# A minibinder on the edge of the RimI sheet

The surface covered on the target, ribosomal protein S18 acetylase RimI from Gammaproteobacteria, consisted mainly of an exposed β-strand and the helix beside it. The strand offered backbone hydrogen bonds, while the side chains formed a partly hydrophobic patch with charges around its rim. All structures and binding effects described here were computed, and none was measured.

Target sequence: MSAACLNASFSVTQELQPYFVDGRFGYNIVPVEPYQKSYEDEEGDDEADDSELFIARVDDKPAGAIELSVAWNGYTRIDNIQVDLSLRRAGVATALLHHAVDWCRARQLVGIMLETQSNNLGACKLYERFGFHLGGFDLHLCGALSSSAEIALFWYWHPET

Starting binder, 63 residues: MKKKKKKKRGELIIKKLEDGKLLLEVNRWSIEDGKKYKYKKEIEYDPDNLTVLKESETVEEIE

Co-folded model of the target and the binder:
């Protein structure tokens, strides 16, 4: 039904360290002391209330969700994307991203943008393999309330001409 | 504008095909001239290499 019924937690053993050198974004993958990342209540999505929510199902069971909106800068914004822990290998994340591409193209938007955290290595690698590019990072945006130095990573996807 | 919560919703159905490929069905609904329509987009893709294999879209009136 709602995305709140999904278990989107994941194990963290490595993180991305982004850099910007000679006009190019890049990153290193570094080991960290293992821990489990759990997401708390998603009550903070009120600011994205003009979004469109899609629930993905596998065998009639909720498997993932994606929330999409038109950002002020002409991009499709992925406001939330979650995949149930028990179904991670079923290709659900890839299906959600293909849907975002279709959603973007149908509206003739500039591309797709999203933010993720440096401790979500699996998602970052998926975005990059799918065709997203790292377009920015912020060392402080997410770190004020966290004991880990999570870095906000901004990923961008653009249609082929 | 501070918009009211006009959250559109849709449904994605992921099916495993017999050859191991995946089929994504994107279902959206609309109401036009008092009639309800279902738009279905189908995307077949290879989960191993993330390649889209084919796409199609259909529309039907819902009873």
């Amino acid at each position: 039904m709602s995305a709140a019924c999904l278990n989107a937690s994941f194990s963290v053993t490595q993180e991305l360290q982004p850099y910007f050198v000679d006009g190019r974004f890049g990153y290193n993958i570094v080991p960290v002391e293992p821990y489990q990342k759990s997401y708390e209540d998603e009550e903070g999505d009120d600011e994205a209330d003009d979004s469109e929510l899609f629930i993905a199902r596998v065998d009639d069971k909720p498997a993932g969700a994606i929330e999409l909106s038109v950002a002020w800068n002409g991009y499709t914004r992925i406001d939330n994307i979650q995949v149930d822990l028990s179904l991670r290998r079923a290709g659900v994340a890839t299906a959600l991203l293909h849907h975002a591409v279709d959603w973007c193209r149908a509206r003739q938007l500039v591309g797709i943008m999203l933010e993720t955290q440096s401790n979500n290595l699996g998602a970052c690698k998926l975005y990059e393999r799918f065709g997203f590019h790292l377009g920015g990072f912020d060392l402080h945006l997410c770190g004020a309330l966290s004991s880990s130095a999570e870095i906000a990573l901004f990923w961008y996807w653009h249609p082929e001409t | 504008m501070k918009k009211k919560k006009k959250k559109k919703r849709g449904e994605l159905i992921i099916k495993k095909l017999e050859d191991g490929k995946l089929l994504l069905e994107v279902n959206r609904w609309s109401i036009e001239d008092g009639k309800k329509y279902k738009y279905k987009k189908e995307i077949e893709y290879d989960p191993d290499n993330l390649t889209v294999l084919k796409e199609s879209e259909t529309v039907e009136e819902i009873e």

The binder's first strand paired with target L53, I55 and R57 through the backbones of K8, G10, L12 and I14. Binder L24, V26, K41, Y45 and L50 met the target helix. Each design below was made from the best one so far, the incumbent, and compared with it. All mutations were in the binder.

## The paired strand and its surroundings

Design 1 combined E11D, L12D and I14L and was predicted to bind worse than the start. Binder E11 had formed a salt bridge with target R57, L12 had rested on target F54, A56 and H99, and I14 on target V58, V92 and A95. The mutant could not be placed reliably. Putting a carboxylate into a largely hydrophobic site at position 12 was a plausible cost, though the three mutations could not be separated.

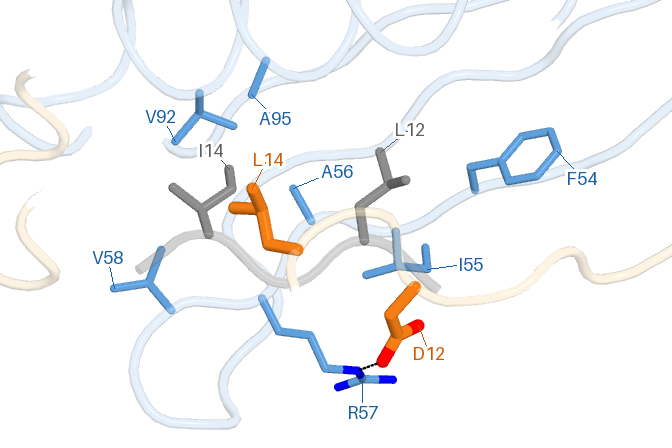
L12D and I14L near target F54, A56, V58 and V92, with old side chains in gray, new ones in orange and target residues in blue. Each close-up shows one of several predicted models, with close polar atoms joined by dashes; some don't hold up in repeat predictions, and the text doesn't count them.

Design 2, R9Q, left predicted binding essentially unchanged. The arginine had only grazed target L53, whereas the glutamine settled against it. Apparently the added contact and the lost charge made little net difference, and the start remained the incumbent.

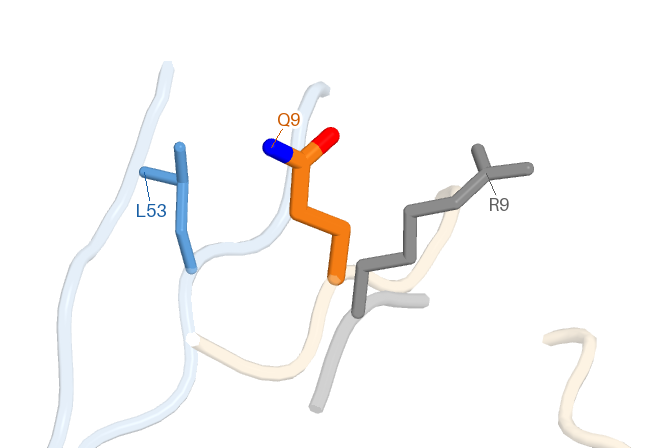
R9Q beside target L53.

Design 3, L12I, was predicted to bind far better and became the incumbent. Like leucine, isoleucine lay against target F54, A56 and H99 and kept the backbone hydrogen bonds to target I55 and R57. Elsewhere, binder I14 lost target A95 and binder V26 lost target H99, so the contacts did not explain the gain. One possibility is that β-branched isoleucine, which favors extended backbones, steadied the paired strand while preserving its hydrophobic surface.

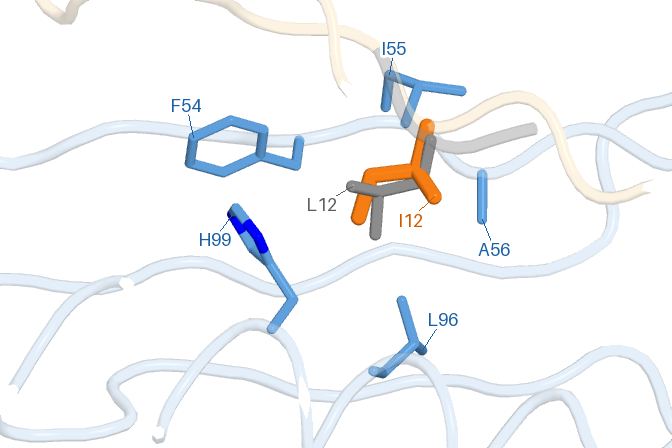
L12I among target F54, I55, A56, L96 and H99.

With K41R in design 4, predicted affinity fell. The lysine, on the binder's third strand, had formed a salt bridge with target D102, but the arginine found no lasting partner. A bridge gained between binder E11 and target R57 did not make up the difference. Since the charge was conserved, side-chain geometry probably mattered here.

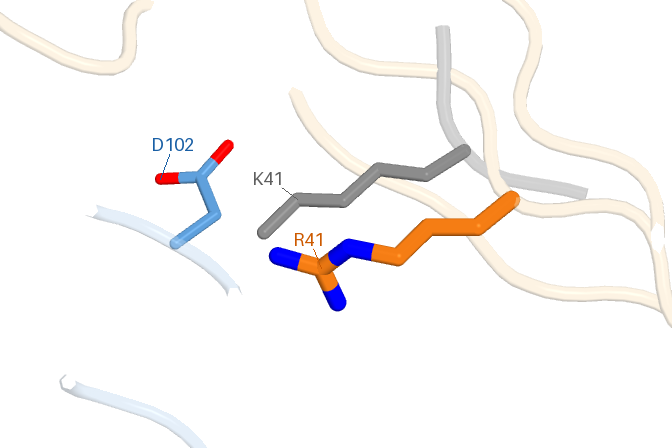
K41R beside target D102.

Design 5 carried K5N, I12S and L24Y, and predicted binding was sharply reduced. Binder K5 had no stable contact in the incumbent, but I12 had covered target F54, A56 and H99, and L24 had touched target A95. No trustworthy arrangement of the complex emerged. Serine may have stripped away hydrophobic packing, and tyrosine may have crowded the helix, but neither was tested alone.

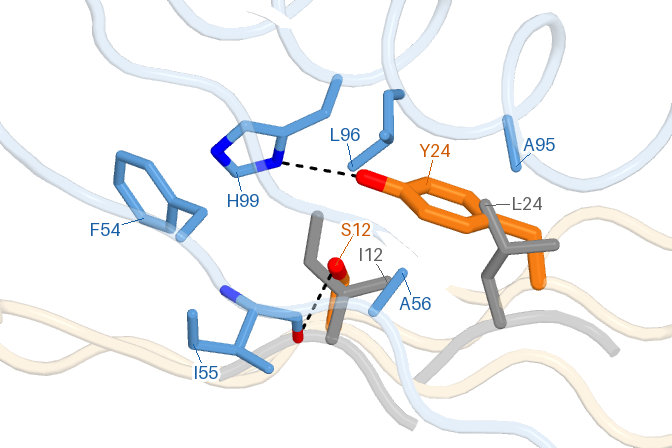
I12S and L24Y near target F54, A56, A95 and H99.

Design 6, I13T, was far inferior by the score. Both side chains merely brushed target R57 from the first strand. Farther away, binder Y45 lost its packing with target T94 and binder V52 lost target H98, while binder V26 gained target H99 and binder E55 approached the similarly charged target D102. The isoleucine may have supported the binder's own structure, so that a smaller, polar replacement disturbed the interface indirectly.

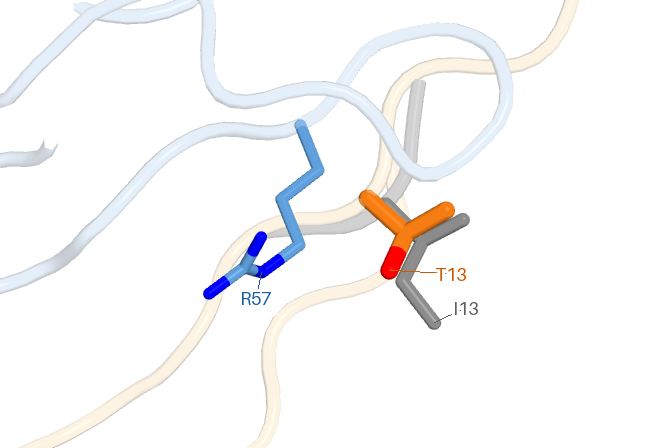
I13T beside target R57.

Design 7, V26T, was also expected to hurt badly. This second-strand valine had leaned on target F54, whereas threonine met target H99. Binder R28 lost target F54 and binder V52 lost target H98, although binder E11, I14 and Y45 gained contacts. Threonine has nearly the shape of valine, which suggests that the hydroxyl was a poor substitute for a methyl group beside the aromatic ring.

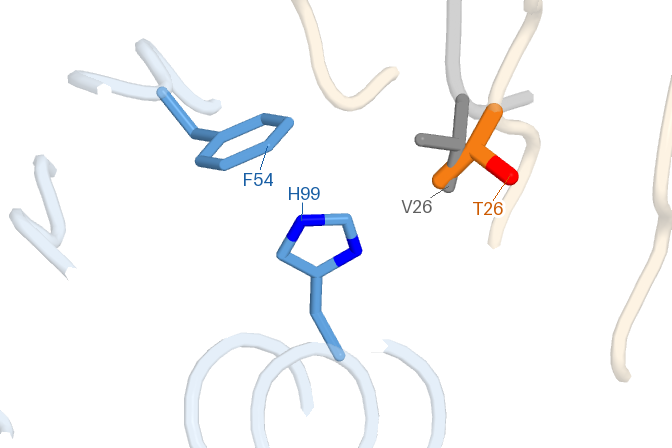
V26T with target F54 and H99.

## The charged rim

Design 8, K7R, was predicted to bind better and became the incumbent, now carrying K7R and L12I. The lysine, in the loop before the first strand, had touched target L53 and formed a salt bridge with target E67. Arginine kept both interactions and also packed against that glutamate. Its broad guanidinium group probably fitted the site more fully, and the gain came despite binder E55 moving near target D102.

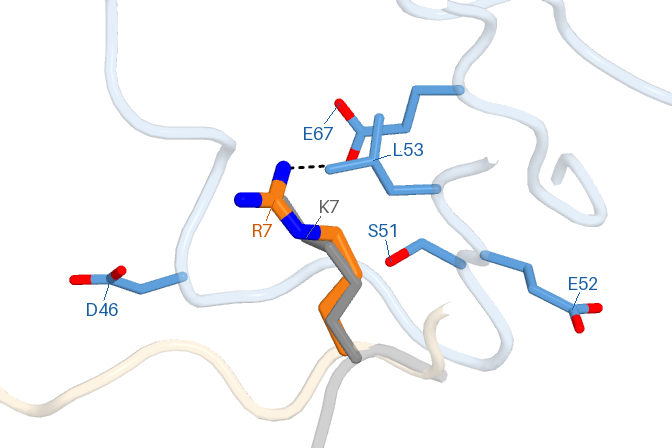
K7R near target S51, E52, L53 and E67.

In design 9, I43K, predicted affinity fell steeply. The third-strand isoleucine had scarcely reached target H98 and D102, while lysine packed against the aspartate and formed a salt bridge with it. Binder E11 also gained a bridge to target R57. However, binder Y45 lost its hydrogen bond to the target T94 backbone and its contact with target A95, and binder V52 lost target H98. The new ion pairs seemingly could not pay for poorer packing along the helix.

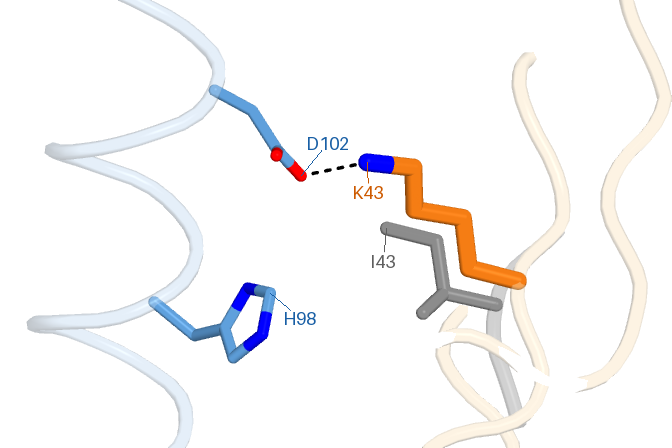
I43K with target H98 and D102.

## The start of the target helix

Design 10 made I14L alone and was predicted to bind much worse. Leucine retained the backbone hydrogen bond to target R57 and the packing with target V58 and V92, and added target A95. Binder L50 also gained target H98. Meanwhile, binder L22 lost target G91, binder L24 lost target A95, and binder Y45 lost its hydrogen bond to target T94. Moving the side-chain branch outward may have eased these neighbors off the target.

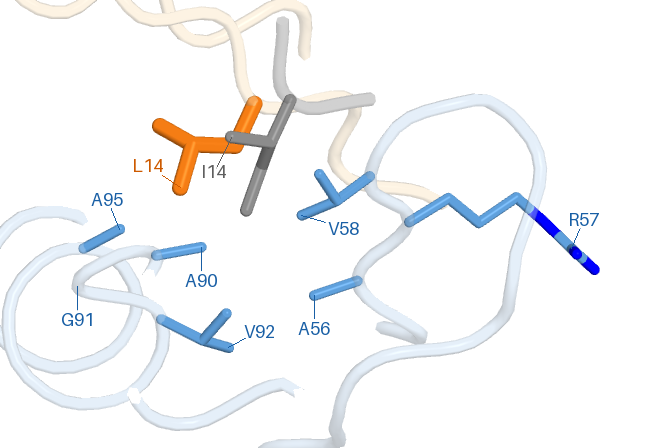
I14L among target R57, V58, G91, V92 and A95.

Design 11 combined R9I, P47L and L50G, and predicted binding was about the same, so the incumbent stayed. Position 9 still only skimmed target L53, and loop position 47 remained in light contact. L50 had packed against target T94 and F130, whereas glycine hardly reached target H98. The binder shifted, gaining contacts through E11, I14 and L17 and losing others through L22 and Y45. That repositioning may have offset the missing leucine.

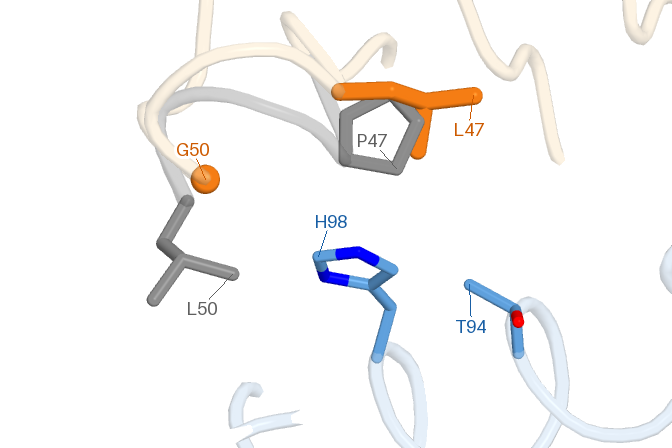
L50G and P47L near target T94 and H98, with the old binder superimposed on the new pose.

## The binder's N-terminal loop and first strand

Design 12 introduced K5N, E18P and K54E, and predicted binding was improved, so all three passed into the new incumbent. Binder K5 had lightly touched target D46 and A48, while asparagine made no persistent contact. Positions 18 and 54 had none before or after, and binder Y45 lost its hydrogen bond to target T94. The contacts offered no explanation. Proline might have stiffened its loop, or reduced positive charge might have suited this lysine-rich binder, but no single mutation could be credited.

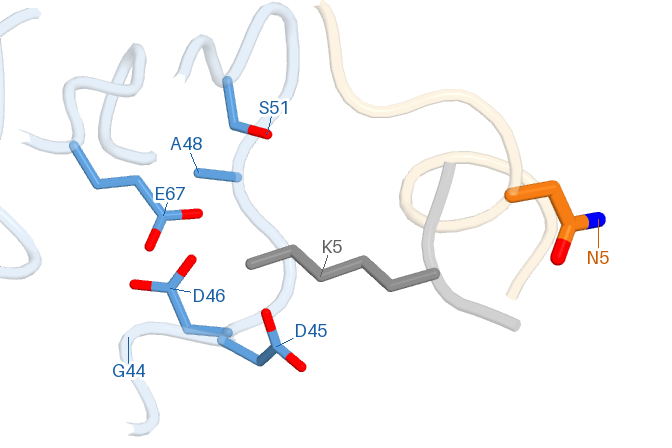
K5N near target D45, D46, A48 and S51.

Design 13, with R7L, E11M and Y45F, was far inferior by the score, and its position on the target was uncertain. Binder R7 had engaged target S51, L53 and E67, E11 had only marginal contacts with the target strand, and Y45 had lain across target T94, A95 and H98. Leucine could not supply the salt bridge at position 7, a likely cost, though the other mutations may have contributed.

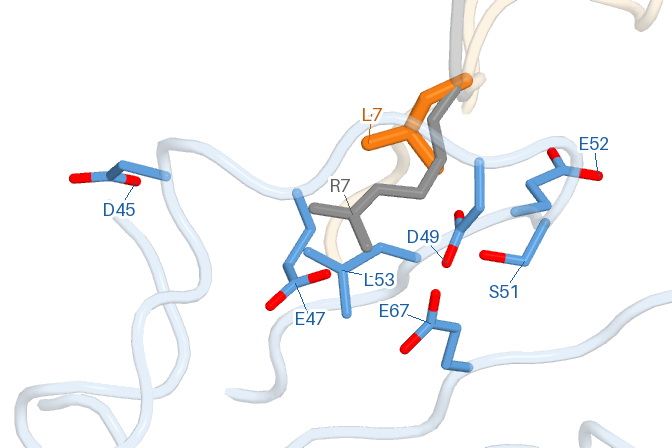
R7L near target S51, E52, L53 and E67.

For design 14, made with E11R, I14S and Y45R, predicted affinity fell sharply, and no dependable pose was found. Serine was probably too small and polar to replace I14 against target V58 and V92. The arginines put positive charge near target R57 and where Y45 had covered the helix. Any of these could have contributed.

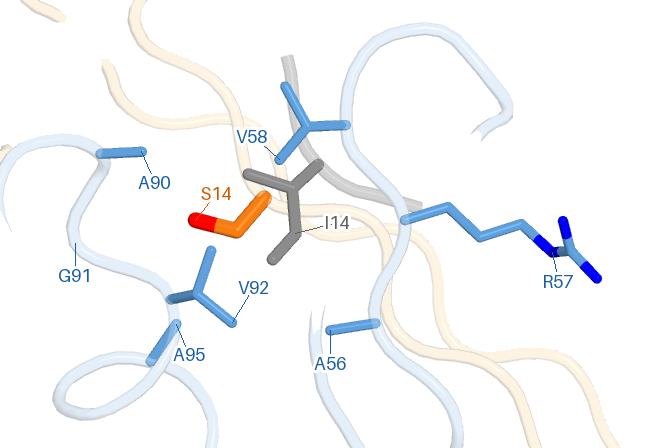
I14S among target V58, G91, V92 and A95.

## Hydrophobic packing around the helix

Design 15, L50G alone, was predicted to bind far worse. Fourth-strand packing against target T94 and F130 gave way to a faint contact with target H98. Binder L22 and P47 both lost target G91, although binder V26 gained target H99. Glycine removes a side chain and loosens the backbone, and either could have hurt. Its tolerance in design 11 suggested that the cost depended on the accompanying sequence and pose.

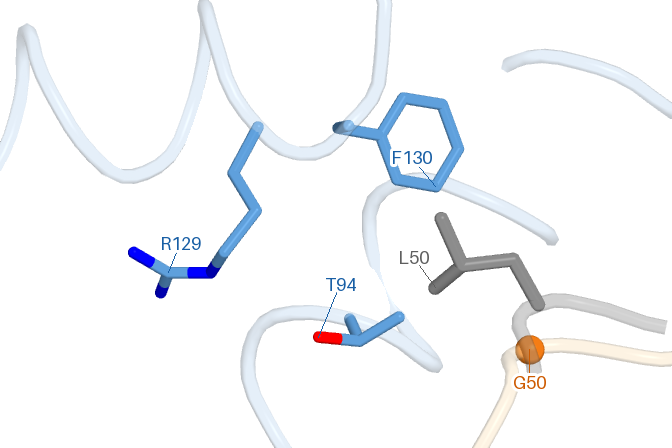
L50G with target T94, R129 and F130.

Design 16 applied I14L to the updated incumbent, and predicted binding was again greatly reduced. Leucine kept the contacts with target R57, V58 and V92 and added target A95, while binder E11 gained a salt bridge with target R57. Binder L22 once more lost target G91, this time along with binder P47. The repeat supported the idea that leucine's shape disturbed neighboring packing.

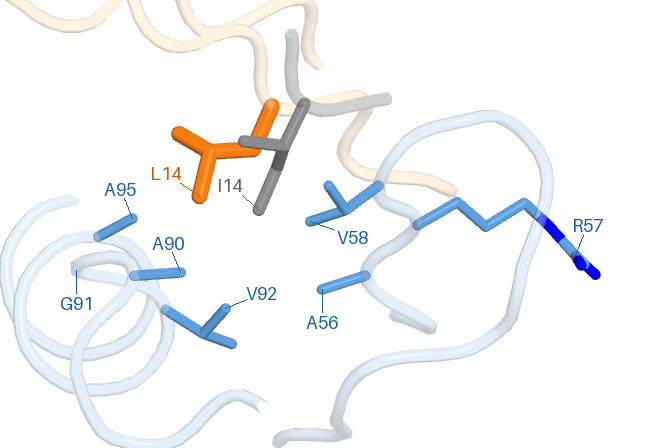
I14L near target V58, A90, G91, V92 and A95.

## The whole interface

The best overall was design 12, which carried K5N, K7R, L12I, E18P and K54E. It was predicted to bind far better than the start, and its interface was modelled with confidence.

Final binder: MKKKNKRKRGEIIIKKLPDGKLLLEVNRWSIEDGKKYKYKKEIEYDPDNLTVLEESETVEEIE

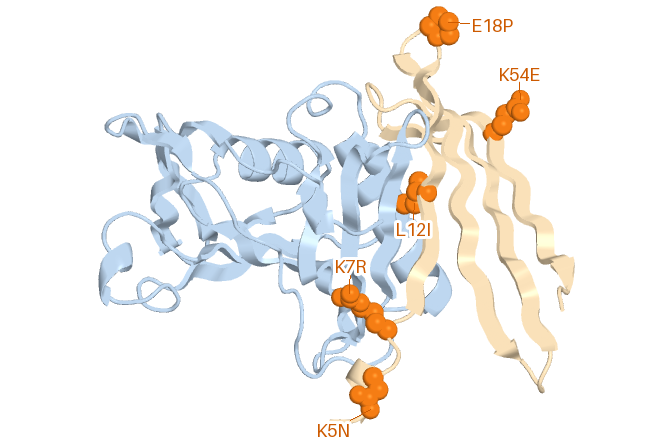
The final complex, with the target in pale blue, the binder in pale orange and side chains that differ from the start as orange spheres.

The predictions favored a binder strand paired with target S51 to R57 through positions 8, 10, 12 and 14. Isoleucine was strongly preferred to leucine both at 12, against target F54, A56 and H99, and at 14, against target V58 and V92. At the rim, they favored arginine at 7 for target E67 and lysine at 41 for target D102.

They also favored keeping hydrophobic side chains around that strand: binder V26 on target F54, binder L50 on target T94 and F130, and binder I13 and I43 despite their minimal target contact. Binder L24 and the aromatic Y45 covered the helix, though neither was changed alone. The changes to avoid were polar or charged replacements at these hydrophobic positions, glycine at 50 on its own, and new contacts that came at the expense of packing along target G91 to H98.